The binder covered a patch of phosphopantetheine adenylyltransferase from Actinobacillus pleuropneumoniae serotype 3 where a leucine-rich helix, edged with charged residues, met neighbouring loops and strands. All structures and binding effects here were computed, and none was measured.

Target: MSYTVIYAGTFDPMTNGHLDIIERASELFGQVIVAVAKNPSKQPLFSLEERTALVRQSCAHLANVQAVGFSGLLADFAKQHQAKALVRGIRGSDDIEYEIQLAQLNDKLSGRLDTVFLPPSVTWRYLSSTMVREIYRHQGDVAQFVPNAVLCALKEKE

Starting binder: MPYIEERDGKFYLIDEDNGGKEYPISEFEEAGLSDEELFQLLSQAMMFIENPEQRELLKEIIERLQ

Co-folded model of the target and the binder:
């Protein structure tokens, strides 16, 4: 039986670090749902529709990956989609105790939902959407950090 | 869904889906939420908040509830 897993995030914007995790998850599990959160902050750089479309475009080469925008609780979304686990990226700088507490809370809320941690490749170890947004706001070049679809969308906002 | 705002050195959880209700994180137990409501908001906040100080506060809150 193939497993469905959920990789949730804001993806504002999606980075090559996110794509790396998605690609790794797609090789390990039967299906990956990239769950794009509706309102991760008061003023997102891209709308939910834009972020979902950019993820979908950036993952088009992966046959077992789909992007879905969602609102409400991730635990309910995971139950609705019969997901076996959440996938989270984890970096050496992350607080593992925090991540374990979050995983336990999601398991409690969803009845039974495991969490799988995947480290990104060394190339993307320190990459985050926050870093990309900061570079972009200072008019820096983010081409090496984001999928081409995201780069094009960022240039259109200039 | 919920997000964090900082005002005058204090942090607030803002629930956009519930009329923009604000919950001071440092006083979370005083917000009048049921345990279920609190766990749901904590899960969403923990998923998406990246600020280390806010993360530490969320850890402390969840530890007290357990």
């Amino acid at each position: 039986m193939s497993y469905t897993v959920i990789y949730a995030g804001t993806f504002d914007p999606m980075t090559n670090g996110h794509l790396d995790i998605i690609e790794r998850a797609s090789e390990l599990f039967g299906q990956v749902i990239v769950a794009v959160a509706k309102n991760p902050s008061k003023q997102p750089l891209f709308s939910l529709e834009e972020r979902t479309a950019l993820v979908r475009q950036s993952c088009a080469h992966l046959a077992n990956v789909q992007a879905v925008g969602f609102s409400g609780l991730l635990a309910d979304f995971a139950k609705q989609h019969q997901a076996k686990a959440l996938v989270r990226g984890i970096r050496g700088s992350d607080d593992i105790e925090y991540e374990i507490q979050l995983a336990q809370l999601n398991d409690k809320l969803s009845g039974r939902l495991d969490t799988v941690f995947l480290p990104p490749s060394v190339t993307w170890r320190y990459l985050s959407s926050t870093m990309v947004r900061e570079i972009y706001r200072h008019q820096g070049d983010v081409a090496q950090f984001v999928p081409n679809a995201v780069l094009c969308a960022l240039k259109e906002k200039e | 869904m919920p997000y964090i705002e900082e005002r005058d050195g204090k942090f607030y959880l803002i629930d956009e889906d519930n009329g923009g209700k604000e919950y001071p994180i440092s006083e979370f137990e005083e917000a009048g939420l049921s345990d279920e409501e609190l766990f749901q908001l904590l899960s969403q906040a923990m998923m998406f908040i990246e600020n280390p100080e806010q993360r530490e506060l969320l850890k402390e809150i969840i530890e007290r509830l357990q």

Each round mutated the incumbent, the best binder so far.

## Round 1

S to E at position 43, F to L at 48 and L to A at 58 gave a large predicted loss. Binder S43, in the first helix, had rested against target L105, loop residue F48 against target G9, T10 and A37, and L58 had grazed target Y98. No reliable pose emerged. A charge beside leucine may have been costly, though nothing isolated it.

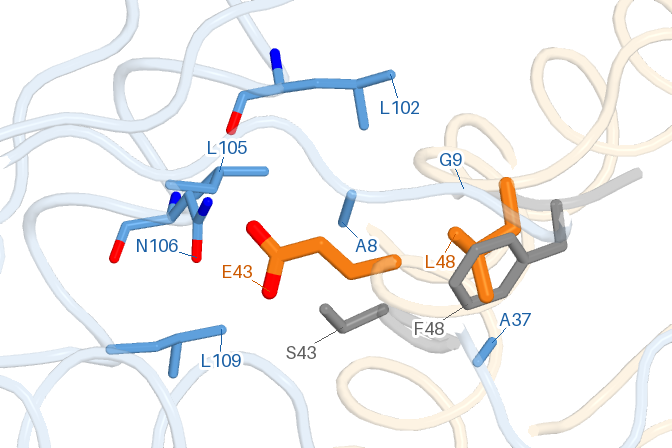
S to E at 43 and F to L at 48 near target G9, A37 and L105, with old side chains gray, new ones orange and target residues blue. The close-ups each come from a single predicted structure, whose polar contacts are dashed; some don't hold up in repeat predictions, and the text doesn't count them.

## Round 2

With Q to E at position 40, L to V at 42 and R to A at 55, the design ranked lower. Binder E40 reached target L105 and L109 as well as L73, but V42 lost a faint L105 contact and the pose shifted. Alanine at 55, in the second helix, gave up packing on target Y98 and a salt bridge to E99.

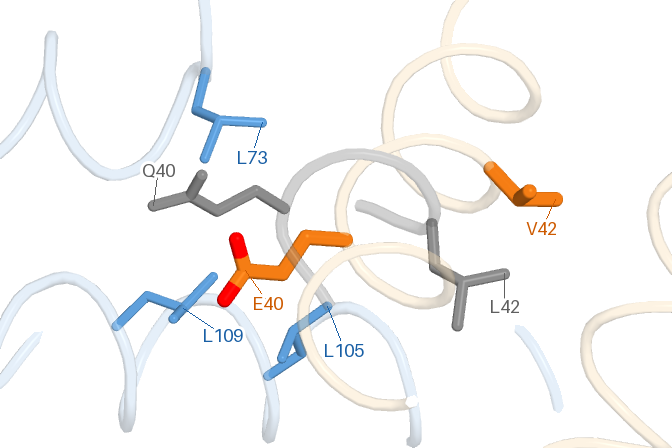
Q to E at 40 and L to V at 42, with target L73, L105 and L109.

## Round 3

Computed binding fell sharply with S to E at position 43 and F to Y at 48. Again the complex could not be placed reliably. Both this round and the first put glutamate where serine had met target L105, making it a suspect, but both also replaced binder F48.

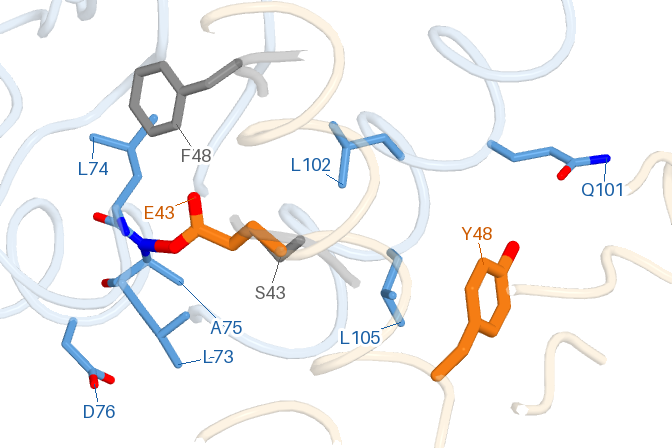
S to E at 43 and F to Y at 48, with target L74, L102 and L105.

## Round 4

E to R at position 36, Q to K at 40 and I to V at 62 scored far above the incumbent and replaced it. Binder E36, in the first helix, had made no stable contact. Arginine formed a salt bridge with target D76, packed on L109 and hydrogen-bonded to its backbone, a plausible benefit of its long reach and positive charge. Binder K40 kept target L73, while V62 traded L105 for Q101.

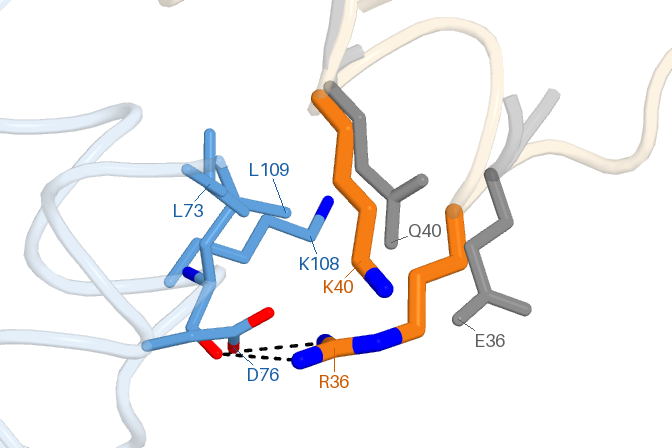
Q to K at 40 and E to R at 36, with target L73, D76 and L109.

## Round 5

K to E at position 40, F to I at 48 and K to R at 59 underperformed badly in silico. The pose shifted, with binder I48 meeting target T10 and P40 instead of G9 and A37. In the second helix, R59 lacked lysine's salt bridges to target D95 and E97. Binder E40 kept target L73, but its charge may have suited the acidic D76 region poorly.

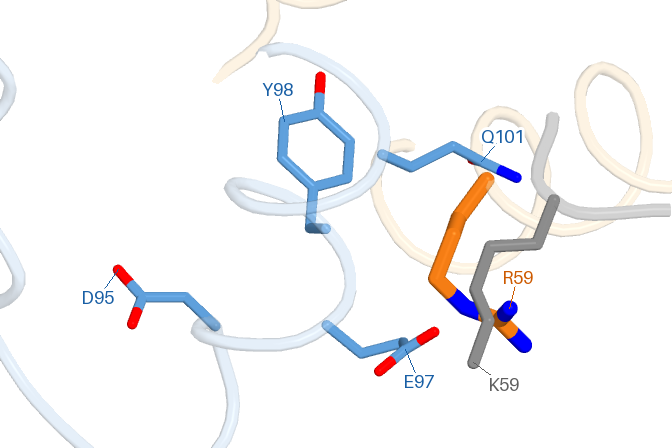
K to R at 59, with target D95, E97, Y98 and Q101.

## Round 6

A large predicted loss followed L to F at position 42 and K to Q at 59. Binder F42 lost leucine's packing on target L105. Neutral Q59 still lay against target Y98 but shed the salt bridges, and binder R36 parted from target D76. The mutations' shares could not be separated.

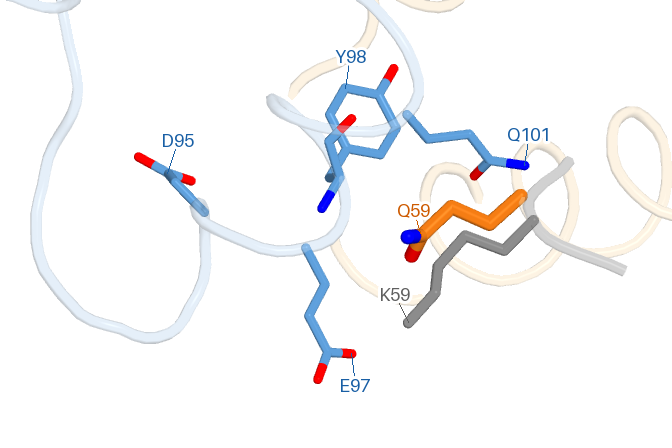
K to Q at 59, with target D95, E97, Y98 and Q101.

## Round 7

M to N at position 1, R to P at 36 and L to A at 58 ranked lower. The binder's terminal residue exchanged packing on target P40 for hydrogen bonds to N39, and A58 no longer grazed Y98. Proline erased the hold of position 36 on target D76 and L109, and may also have strained the helix.

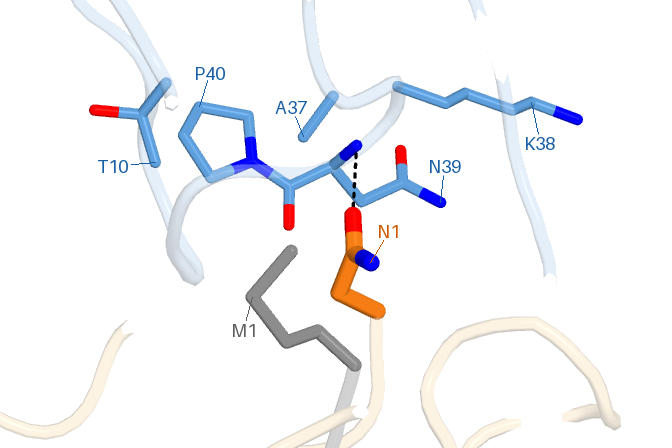
M to N at 1, with target N39 and P40.

## Round 8

G to N at position 19 and I to N at 49 raised computed binding and were carried forward. Of these binder loop positions, 19 stayed off the target and 49 only brushed target Y98, as before, so their contacts did not explain the gain. Nearby, binder M47 gained a backbone hydrogen bond to target R88, and F48 reached A8.

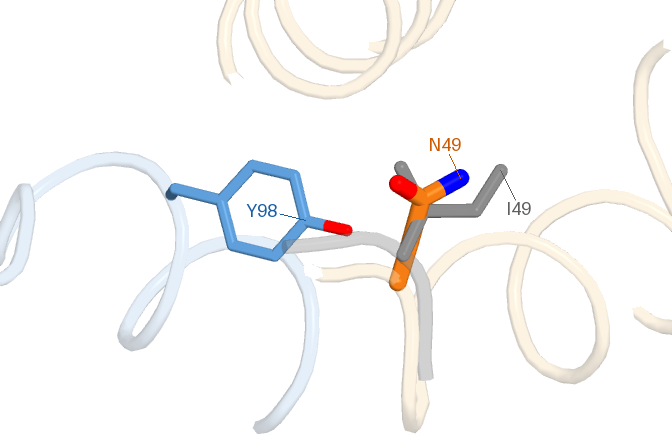
I to N at 49, with target Y98.

## Round 9

The design with E to Q at position 5 and F to N at 39 scored below the incumbent. Binder position 5, in a strand, had no stable contact either way. In the first helix, N39 kept target L105 and L109 but lost K108. A small polar amide probably covered this greasy surface poorly.

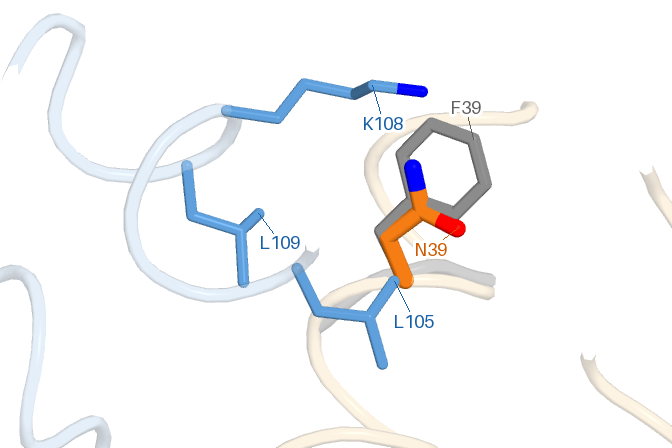
F to N at 39, with target L105, K108 and L109.

## Round 10

F to L at position 39 and Q to E at 54 brought a predicted gain and became the incumbent. Binder L39 retained target L105, K108 and L109, while position 54 stayed clear of the target. Alongside the asparagine result, this suggested that 39 needed hydrophobicity but no aromatic ring. An unfavourable approach of binder E63 to target E97 also disappeared.

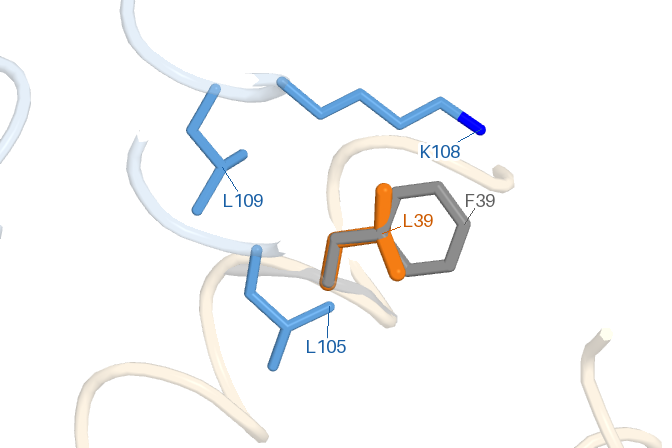
F to L at 39, with target L105, K108 and L109.

## Round 11

S to G at position 43 and K to F at 59 left computed binding about level, and the incumbent stayed. Glycine dropped the hydrogen bond that binder S43 by then made to target N106. Binder F59 packed on target E97, Y98 and Q101 without the D95 salt bridge. Binder R36 also lost its bridge to target D76, so none of these bonds seemed indispensable.

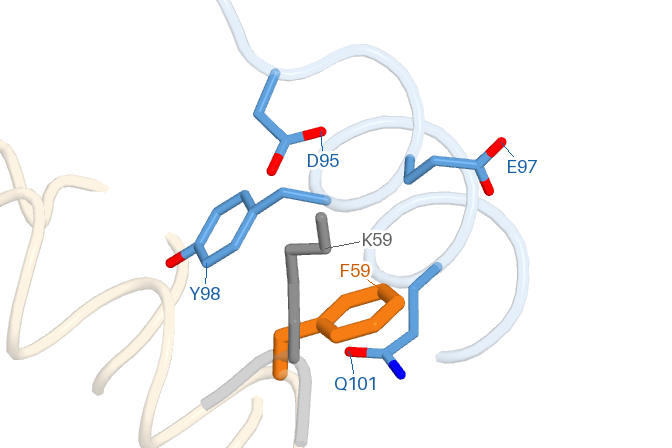
K to F at 59, with target D95, E97, Y98 and Q101.

## Round 12

R to H at position 55 and E to Q at 63 ranked about even and were not kept. Binder H55 lost the salt bridge to target E99 but preserved Y98 packing, which alanine had not, hinting that the packing mattered more. Position 63 remained at the fringe of target Q101.

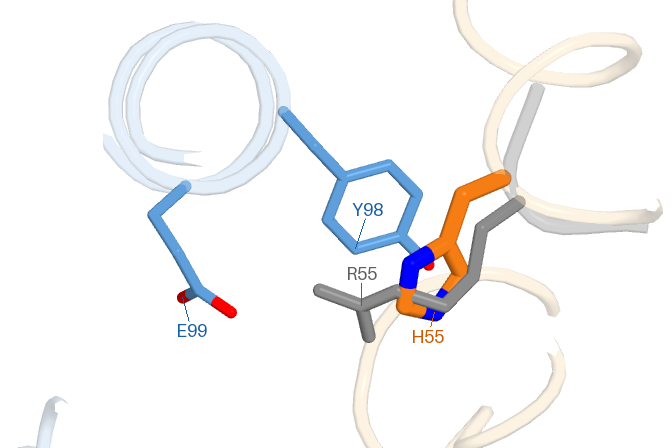
R to H at 55, with target Y98 and E99.

## Round 13

R to L at position 36 and A to R at 45 scored far below the incumbent. Binder L36 only skimmed target L109, unable to make arginine's salt bridge or hydrogen bond. Position 45 brushed target Y98 before and after, leaving 36 the more visible explanation.

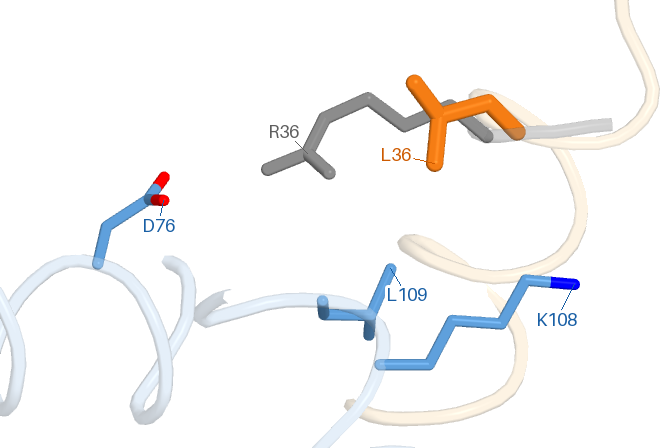
R to L at 36, with target D76 and L109.

## Round 14

S to F at position 43 and M to W at 47 produced a steep predicted loss. Both sat in the binder's first helix and touched more of the target: F43 met L74, L86, L102 and L105, among others, while W47 added A8 and L86 to methionine's partners. The rings may have overfilled this space, and binder R36 lost its bridge to target D76.

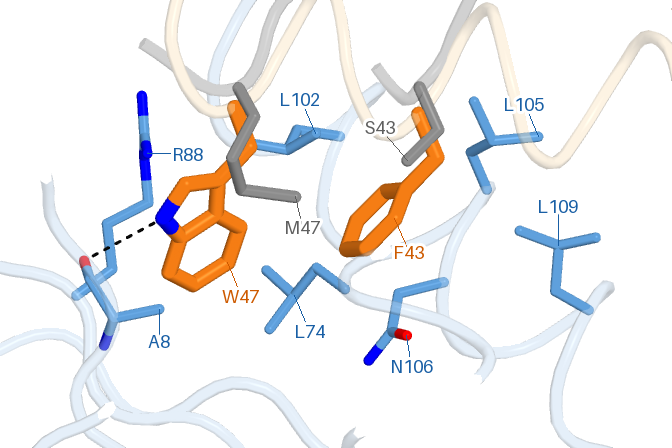
M to W at 47 and S to F at 43, with target A8, L74, L102 and L105.

## Round 15

K to I at position 40, E to S at 50 and L to N at 58 ranked far lower. Binder K40 had packed on target L73, loop residue E50 had hydrogen-bonded to T130, and L58 had grazed Y98. Without a dependable pose, the cause stayed unclear.

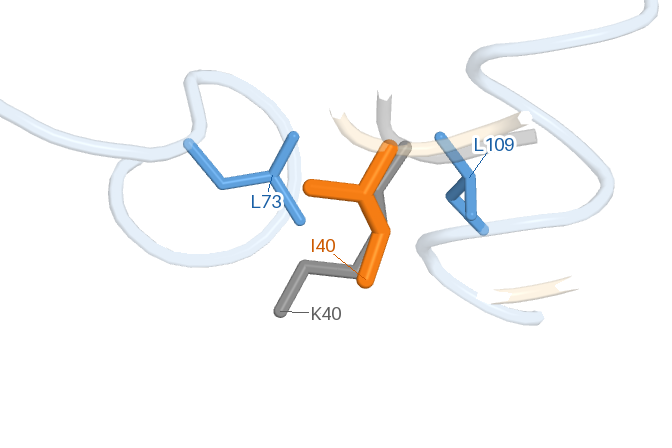
K to I at 40, with target L73 and L109.

## Round 16

K to M at position 59 and I to A at 61 made little predicted difference, so the incumbent remained. Like phenylalanine, binder M59 covered target E97, Y98 and Q101 without bridging to D95. Position 61 had no stable contact in either form. Charge at 59 again looked optional.

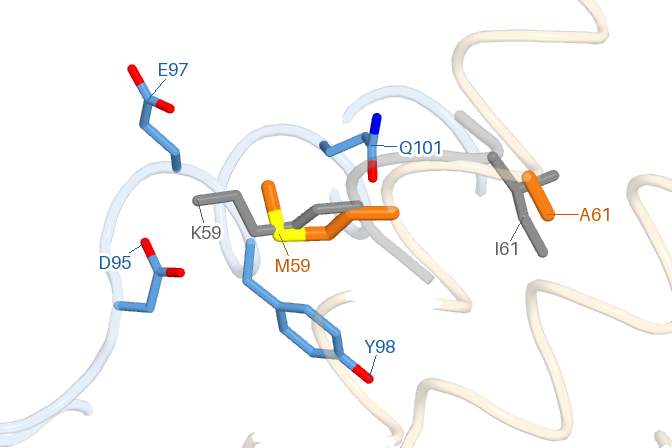
K to M at 59 and I to A at 61, with target E97, Y98 and Q101.

## Round 17

Computed binding dropped steeply with L to A at position 42 and Q to P at 44. Binder A42 lost a light touch on target L105, and P44 lost glutamine's packing on L73. Proline cannot donate a backbone hydrogen bond, so it probably distorted the first helix.

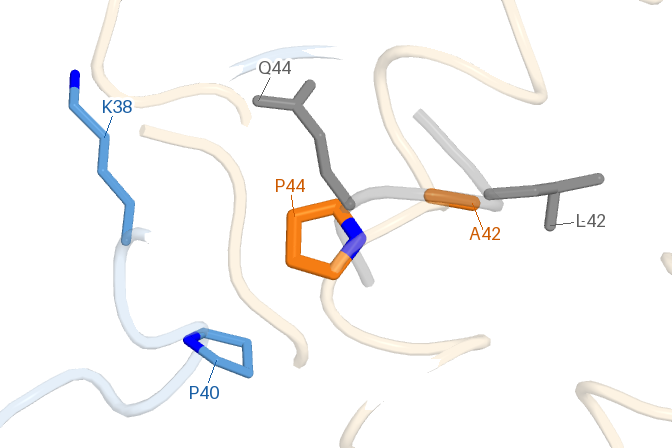
Q to P at 44 and L to A at 42, with the old binder laid onto the new pose beside target K38 and P40.

## Round 18

R to K at position 36 and E to Y at 63 underperformed in silico. Despite its charge, binder K36 held neither target D76 nor L109, suggesting that arginine's reach and hydrogen bonding mattered. Binder Y63, like glutamate, only brushed target Q101.

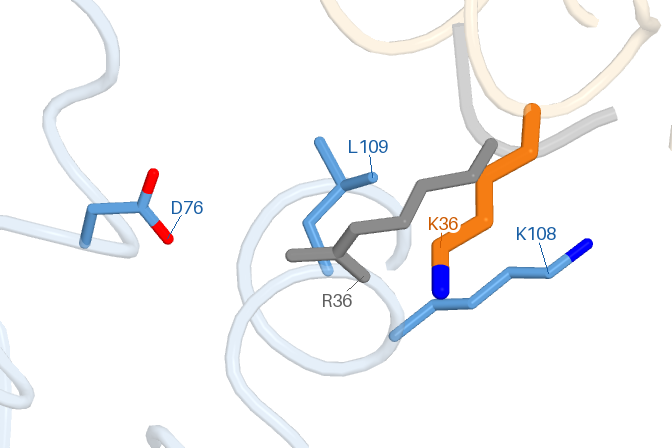
R to K at 36, with target D76 and L109.

## What the predictions favored

The best design came from round 10, combined the mutations of rounds 4, 8 and 10, and ranked far above the start.

Final binder: MPYIEERDGKFYLIDEDNNGKEYPISEFEEAGLSDRELLKLLSQAMMFNENPEERELLKEIVERLQ

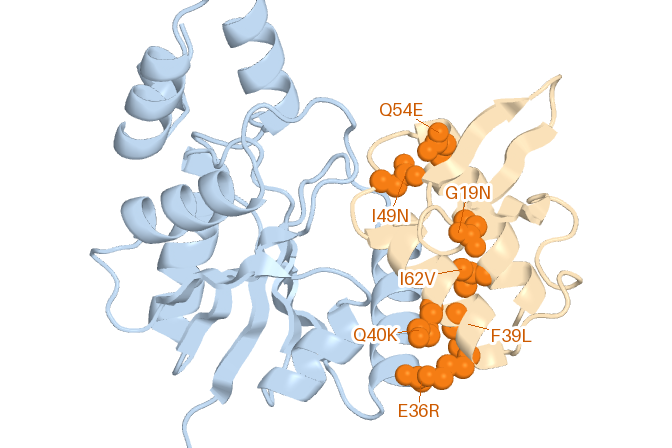
The final complex, with the target pale blue, the binder pale orange and side chains that differ from the start as orange spheres.

The binder's first helix carried much of the modelled interface. Predictions favored arginine at 36 facing target D76 and L109, a hydrophobe at 39 against L105 and L109, lysine at 40 beside L73, and a small residue at 43. Binder M46 and M47 covered target L102, and F48 lay over A8 to T10. In the second helix, 55 and 59 seemed to need side chains that packed on target Y98 more than they needed salt bridges.

The predictions disfavored glutamate at binder positions 40 and 43, large rings at 43 and 47, proline in the first helix, and replacing R36, L42, F48 or L58. Since mutations always came in groups, each preference remained an inference.